# Fitting a nanobody to the strands and loops of a DUF4258 protein

How can a binder cover exposed hydrophobic side chains while accommodating the polar groups among them? That is the problem on this DUF4258 domain-containing protein from Rugosimonospora. Its strands present Leu38, Met40, Leu48 and Tyr66 along with Glu36 and Thr50, and a loop carries Trp72 beside Asp73.

Every structure here is computed, and every effect comes from a model's assessment of the interface, not from measurement.

Target sequence: MRRHRRMVGNIIQERLARLSELSRSELEQQLGLPAEHLVMGEDQRPYLMTSVLMRRPDGSIWAHVYVATGGWDEVEPVIRSAALIR

Starting nanobody: QVQLQESGGGLVQAGGSLRLSCTASGRTSRRSVVGWFRQAPGKDREFVAAITSRRGEIDNAGSVKGRFTISRDNAKNTVYLQMNSLKPEDTAVYYCAARMFVLNRGDKFINYWGQGTQVTVSS

Folding the sequences together gives this model.
């Protein structure tokens, strides 16, 4: 519901912030390689987060972050994307 | 297309140990995440531990930290849950679960669950 979606959004924003701290070389080493993280939410449920870094044709590097609510609950993932390097 | 088989459950005295195994058959991905969940009678299913590492890293959720350890043997397609210092409140059906992320096919998760194995800890 609304608080649940806000909590998941915060989890995603924290991951994006950490990715933004990486150097270009570090980001390029991770291109196309999904990374999984387990994050415990404030509701004491596990949230599985997958991030993938992709290079766009214009040379920019984008992050795509997917969060499955409640770990293995069957809710559709929340998806967010952001440019890390333009 | 993926089947999970748990084993290693049973009856054990408080303070004892058990090792659960979860063996996957069928098509699996190196990027799959495997976890353990448990459900006691009349309670919601709760997370126990997961191994989410890529490149061989292990990640452990904290609710049973210090007592339970998750590990993975990729050659055997098996994930283990070593449960030490067992308490009566650990009594539950333990489920193995696998989650796969499918890139470029709608970018979605696919979930698989085992049938569960009973762990009973007597006082």

Residues are numbered sequentially along each chain, not by an antibody scheme. Each step mutates the nanobody and is compared with the current lead, initially the starting design.

## Step 1

What does A98I, a larger side chain in CDR3, do?

Result: It is predicted to weaken binding and is dropped. Binder Ala98 only grazes target Trp72, and with isoleucine the model cannot place the nanobody reliably. This position may have little room for bulk.

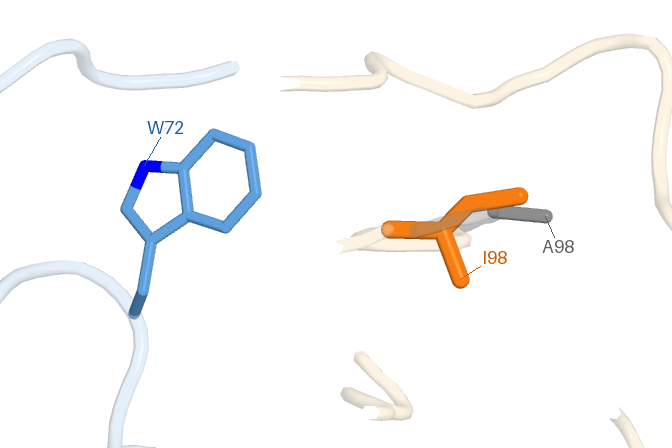
A98I near target Trp72, with the old side chain gray, the new one orange and target residues blue. Each close-up shows one of several predicted models, with close polar atoms joined by dashes; the text goes by what most predictions agree on, which may be fewer bonds.

## Step 2

How does R31Y/A98V/F109W/N111G, spanning CDR1 and CDR3, fare?

Result: The set is predicted to weaken binding. In the lead, binder Arg31 rests on target Pro34, binder Phe109 lies against target Tyr66, Val67, Ala68 and Pro77, and binder Ala98 and Asn111 skim target Trp72. The variant's pose is uncertain, and no single mutation can be blamed.

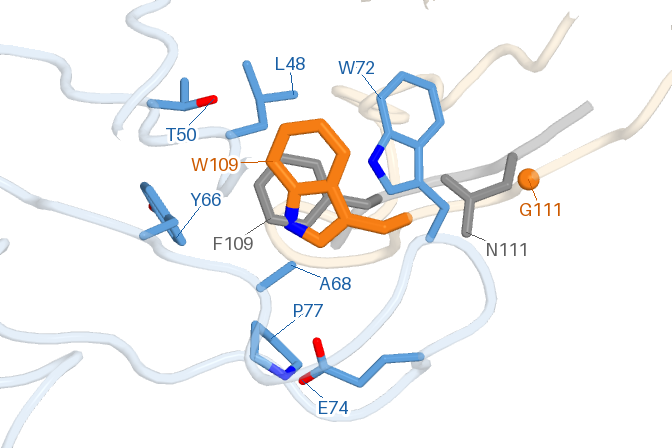
F109W and N111G with target Leu48, Tyr66, Ala68, Trp72 and Pro77.

## Step 3

What happens with R31W/F101Y, in CDR1 and CDR3?

Result: Predicted binding weakens. Tryptophan replaces the flexible arginine on target Pro34, while tyrosine adds a hydroxyl to the ring that meets target Thr50 and Tyr66. No dependable complex emerges to show which change matters.

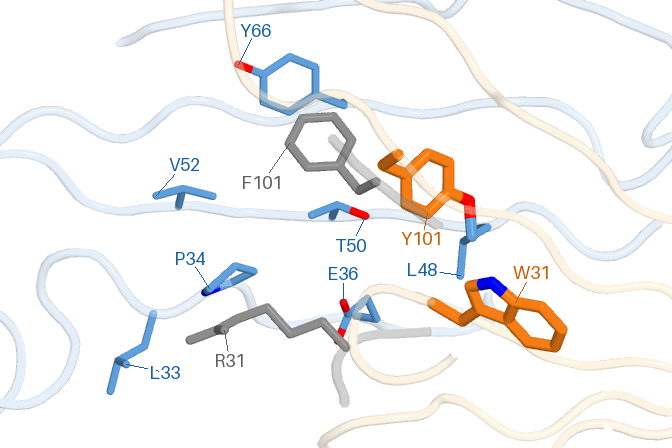
F101Y and R31W with target Pro34, Thr50 and Tyr66.

## Step 4

What comes of R31K/R99S/F101M/L103F, in the same two loops?

Result: This combination is also predicted to weaken binding, and its placement is unresolved. Binder Arg99 lies on target Leu48 and Trp72 and hydrogen-bonds to the target's Gly71 backbone, a span serine probably cannot cover. However, the side chains meeting target Pro34, Thr50, Tyr66 and Met54 change too.

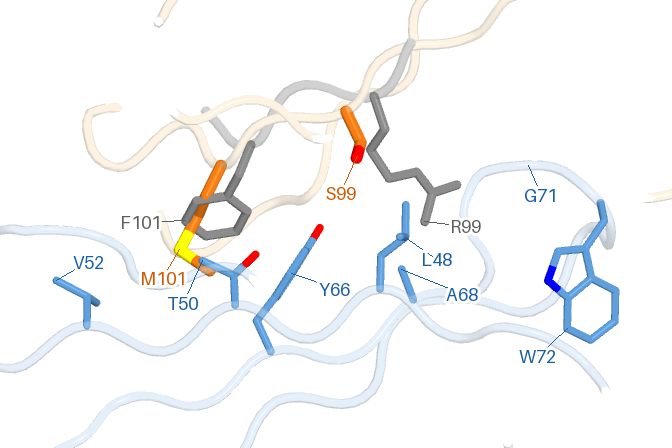
R99S and F101M with target Leu48, Thr50, Tyr66, Gly71 and Trp72.

## Step 5

How does R99E, a charge reversal in CDR3, affect the design?

Result: The prediction is weaker binding, with no trustworthy pose. Glutamate cannot donate arginine's hydrogen bond to the target's Gly71 backbone. It would also bring negative charge to hydrophobic target Leu48 and Trp72, near acidic Asp73, which plausibly explains the loss.

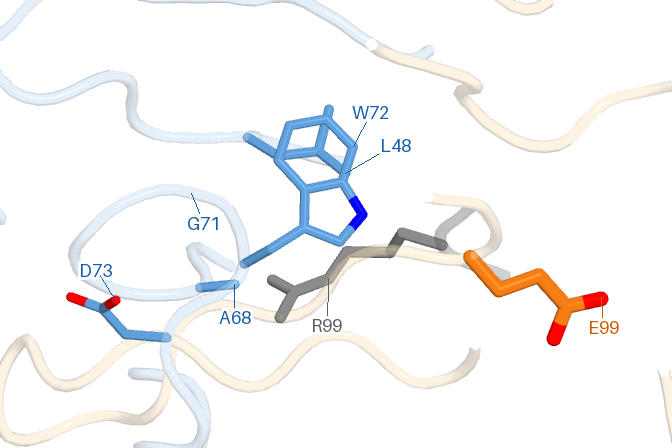
R99E laid onto the earlier design's pose, with target Leu48, Gly71, Trp72 and Asp73.

## Step 6

What is the effect of F109W/N111S in CDR3?

Result: The pair is predicted to weaken binding, leaving the docking in doubt. Tryptophan may be too large for the space binder Phe109 occupies by target Tyr66, Ala68 and Pro77. But binder Asn111, which brushes target Trp72 and Asp73, also changes, as it does in step 2.

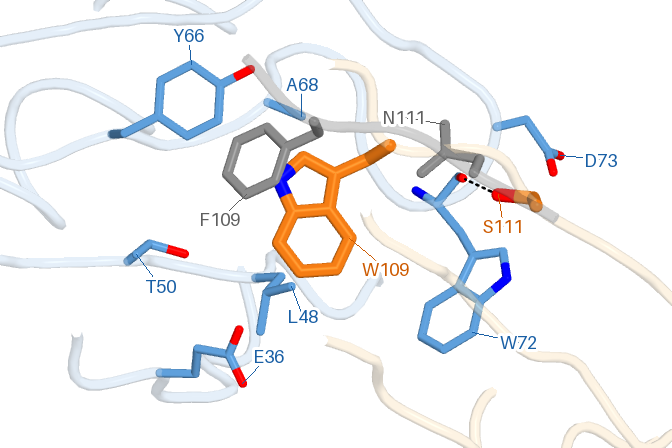
F109W and N111S with target Tyr66, Ala68, Trp72 and Asp73.

## Step 7

What about R31W/T52Y, placing aromatics in CDR1 and CDR2?

Result: Binding is expected to weaken. The lead's Arg31 meets target Pro34, and its Thr52 lightly touches target Glu36 and Leu38. Either ring might crowd the interface, but the modelled complex is too uncertain to tell.

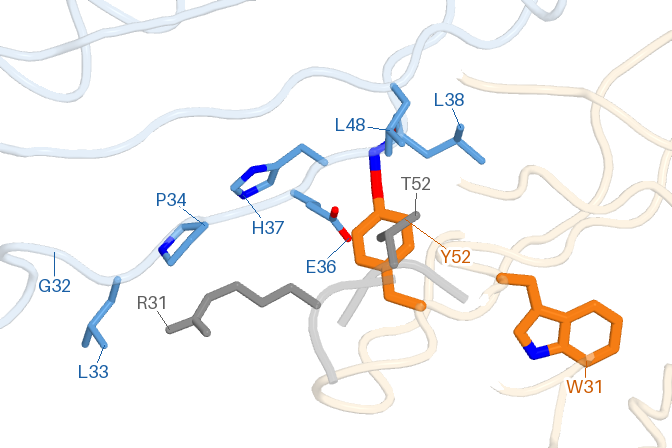
T52Y and R31W with target Pro34, Glu36 and Leu38.

## Step 8

Where does R99H/L103G, both in CDR3, take the design?

Result: It is predicted to weaken binding, so the starting design remains the current lead. Histidine is shorter and more rigid than the arginine against target Leu48 and Trp72, and glycine removes the side chain touching target Met54. Without a settled pose, their effects stay entangled.

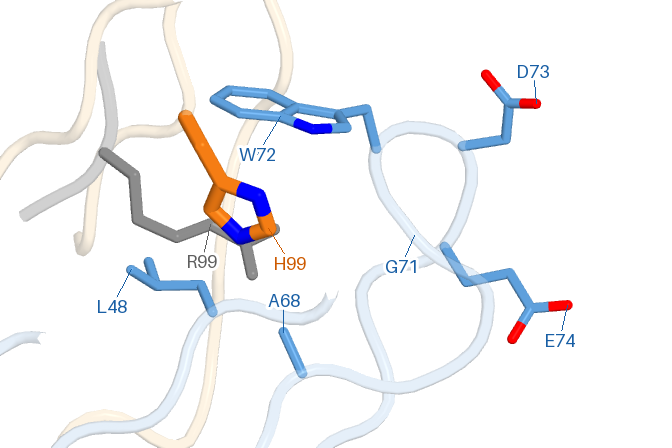
R99H with target Leu48, Gly71 and Trp72.

## Step 9

What does G56D/I58L do in CDR2?

Result: The pair is predicted to strengthen binding greatly and becomes the current lead. Neither original residue holds a steady target contact. Now binder Leu58 nestles against target Leu38, Val39, Met40 and Pro46, while binder Asp56 just reaches target Glu36 and Leu38.

Binder Val33, Ala50 and Thr52 also close onto target Leu38, though binder Arg31 leaves target Pro34. Better burial of this hydrophobic patch is a likely explanation, but the mutations are not separated here.

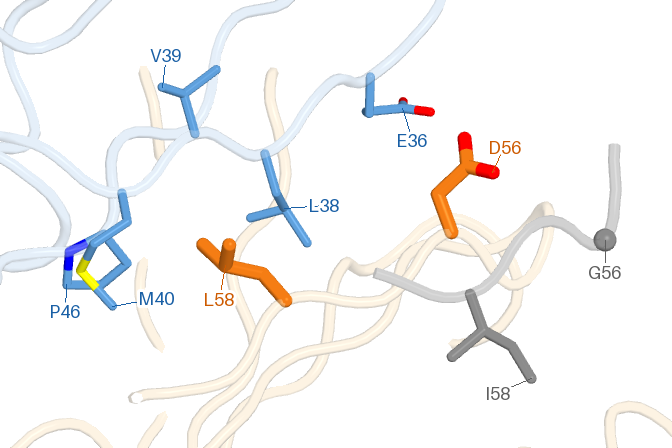
I58L and G56D, with the old binder laid onto the new pose, beside target Glu36, Leu38, Val39, Met40 and Pro46.

## Step 10

How does the new lead respond to V33W/F109I, in CDR1 and CDR3?

Result: Predicted binding weakens sharply, and no convincing pose is found. Binder Val33 sits among target Glu36, Leu38, Leu48 and Trp72, where tryptophan may not fit. Isoleucine meanwhile removes the flat ring lying against target Leu48, Tyr66, Val67, Ala68, Val75 and Pro77. Either could be costly.

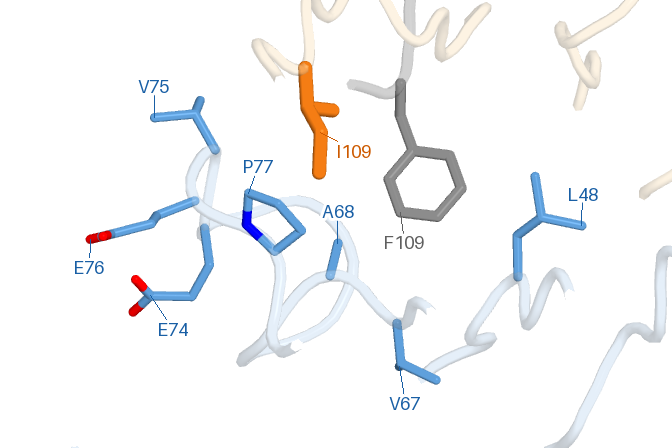
F109I with target Leu48, Val67, Ala68, Val75 and Pro77.

## Step 11

What does F109Y, adding a hydroxyl in CDR3, change?

Result: Predicted binding is essentially unchanged, and the lead keeps phenylalanine. Tyrosine hydrogen-bonds to target Thr50 and to the target backbone at Leu48, Thr50 and Tyr66, but stops packing against target Tyr66, Val67 and Val75. The new bonds may merely repay that loss and the cost of taking a hydroxyl out of water.

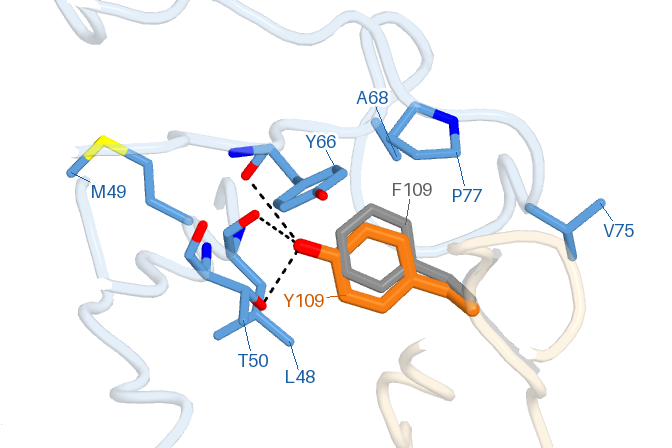
F109Y with target Leu48, Thr50, Tyr66, Ala68 and Pro77.

## Step 12

What follows from L58W in CDR2?

Result: It is predicted to weaken binding, so leucine stays. Tryptophan lies against target His37 and Leu38 and hydrogen-bonds to the latter's backbone, but gives up target Val39, Met40 and Pro46. Binder Val33, Ala50 and Thr52 lose target Leu38 too. A new salt bridge from binder Lys108 to target Glu76 apparently cannot compensate for the poorer fit.

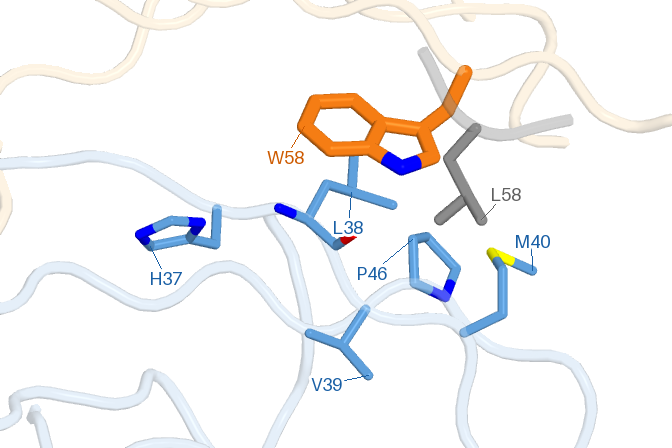
L58W with target His37, Leu38, Val39, Met40 and Pro46.

## Step 13

How does R99V in CDR3 compare with the lead?

Result: Predicted binding holds about level, and valine is not adopted. It keeps contact with target Leu48 and Trp72 without arginine's hydrogen bonds to the target backbone at Gly71, Trp72 and Glu74, suggesting those bonds are dispensable. Elsewhere, binder Arg31 gains a hydrogen bond to the target's Pro34 backbone, and binder Phe109 loses its hold on target Val75.

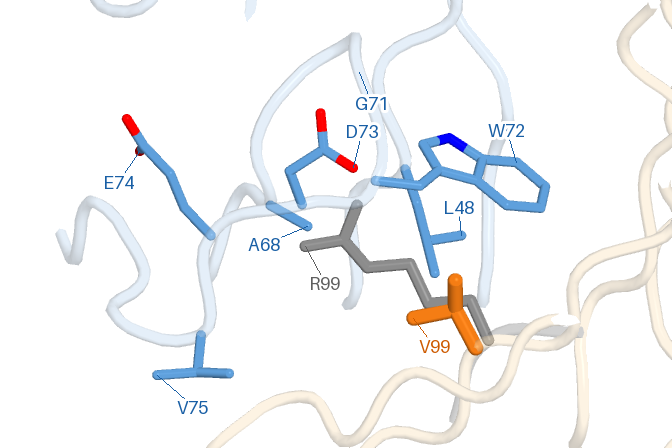
R99V with target Leu48, Gly71, Trp72, Glu74 and Val75.

## Step 14

And R99L, at the same position?

Result: Leucine is predicted to strengthen binding and joins the current lead. Like valine, it touches target Leu48 and Trp72 and forgoes arginine's hydrogen bonds. Binder Leu103 also regains target Met54. Leucine's extra reach may fill this hydrophobic space better than valine, without the burden of sheltering a charge as arginine or glutamate must.

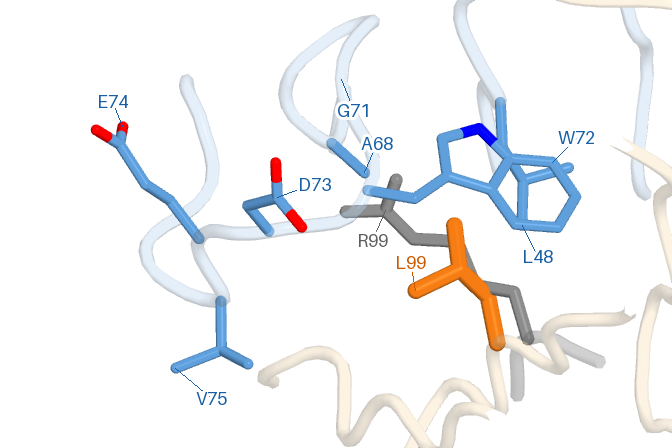
R99L with target Leu48, Gly71, Trp72 and Glu74.

## Step 15

What does V33A/R105S/D107P/F109Y, across CDR1 and CDR3, do?

Result: Together they are predicted to strengthen binding, and all are carried forward. Binder Ala33 keeps target Leu48 and Trp72 but releases Glu36 and Leu38. Binder Pro107 rests on target Tyr66 without aspartate's hydrogen bond and may stiffen the loop. Position 105 has no lasting contact before or after.

Binder Tyr109 retains most of the ring's packing, adds target Val75, and hydrogen-bonds to target Thr50 and the target's Leu48 and Tyr66 backbone. Elsewhere, binder Asp56 gains a hydrogen bond to the backbone of target Leu38, as does the backbone of binder Ala97 to target Trp72. Binder Ser53 and Leu103 lose target Glu36 and Met54, respectively. No mutation earns individual credit, and F109Y alone is neutral in step 11.

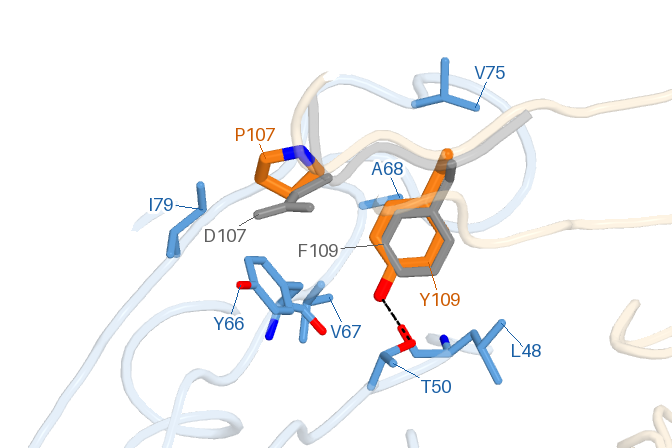
F109Y and D107P with target Leu48, Thr50, Tyr66, Ala68 and Val75.

## Step 16

What is the effect of D56A in CDR2?

Result: Predicted binding stays about the same, and the lead retains aspartate. Alanine loses the hydrogen bond to the target's Leu38 backbone and only brushes that residue. The bond therefore seems to add little. This hints that Leu58 matters more in step 9, although losing glycine at position 56 could also contribute.

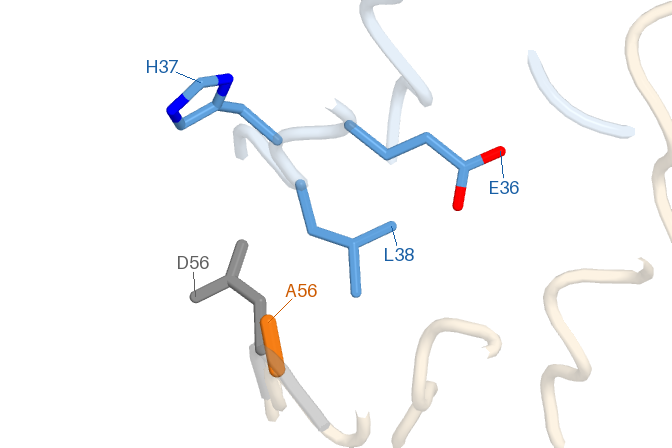
D56A with target Glu36, His37 and Leu38.

## Step 17

How does R54L/A98F/P107V/Y109L, in CDR2 and CDR3, fare?

Result: It is predicted to weaken binding severely and is discarded, with no reliable pose. Leucine at 109 can supply neither tyrosine's ring nor its side-chain hydrogen bonds. Binder Pro107 on target Tyr66 is replaced too, as are binder Arg54 and Ala98, which lightly touch target Pro34 and Ala35, and Trp72, respectively. The damage cannot be apportioned.

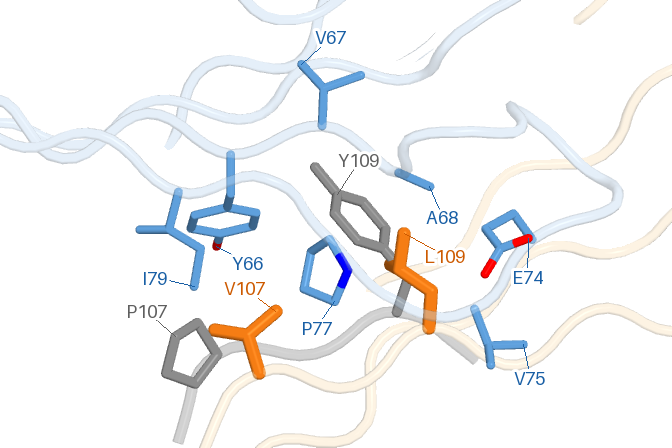
Y109L and P107V with target Tyr66, Val67, Ala68, Val75 and Pro77.

## What does this target want from a binder?

The best design is the lead from step 15, carrying V33A/G56D/I58L/R99L/R105S/D107P/F109Y. It is predicted to bind far more strongly than the start, with moderate confidence in the modelled interface.

Final nanobody: QVQLQESGGGLVQAGGSLRLSCTASGRTSRRSAVGWFRQAPGKDREFVAAITSRRDELDNAGSVKGRFTISRDNAKNTVYLQMNSLKPEDTAVYYCAALMFVLNSGPKYINYWGQGTQVTVSS

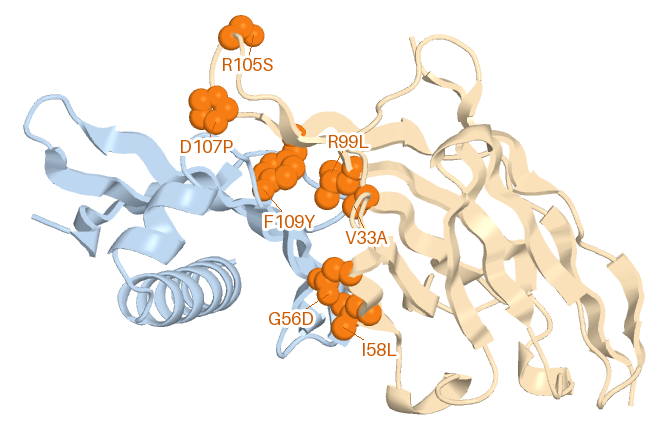
The final complex, with the target pale blue, the binder pale orange and side chains that differ from the start as orange spheres.

The predictions favor closely fitted hydrophobic side chains over three neighboring areas. On target Leu38, Val39, Met40 and Pro46, they prefer leucine to tryptophan at binder position 58, with binder Phe47, Ala50 and Thr52 alongside.

At target Leu48 and Trp72, they favor leucine at binder position 99, accompanied by a small residue at 33. Binder Phe37, Ala97 and Trp113 also surround that tryptophan, and binder Arg45 forms a salt bridge with target Asp73.

Around target Tyr66, Ala68 and Pro77, phenylalanine or tyrosine suits binder position 109, with binder Phe101 and Pro107 also covering Tyr66.

The predictions discourage glutamate at binder position 99, tryptophan at 58 and enlarging Ala98. Tryptophan at 33, replacements for Arg31, and tryptophan or aliphatic residues at 109 appear only in losing combinations, so those cautions are less certain. Overall, modelled binding seems to depend more on snug packing than on added hydrogen bonds.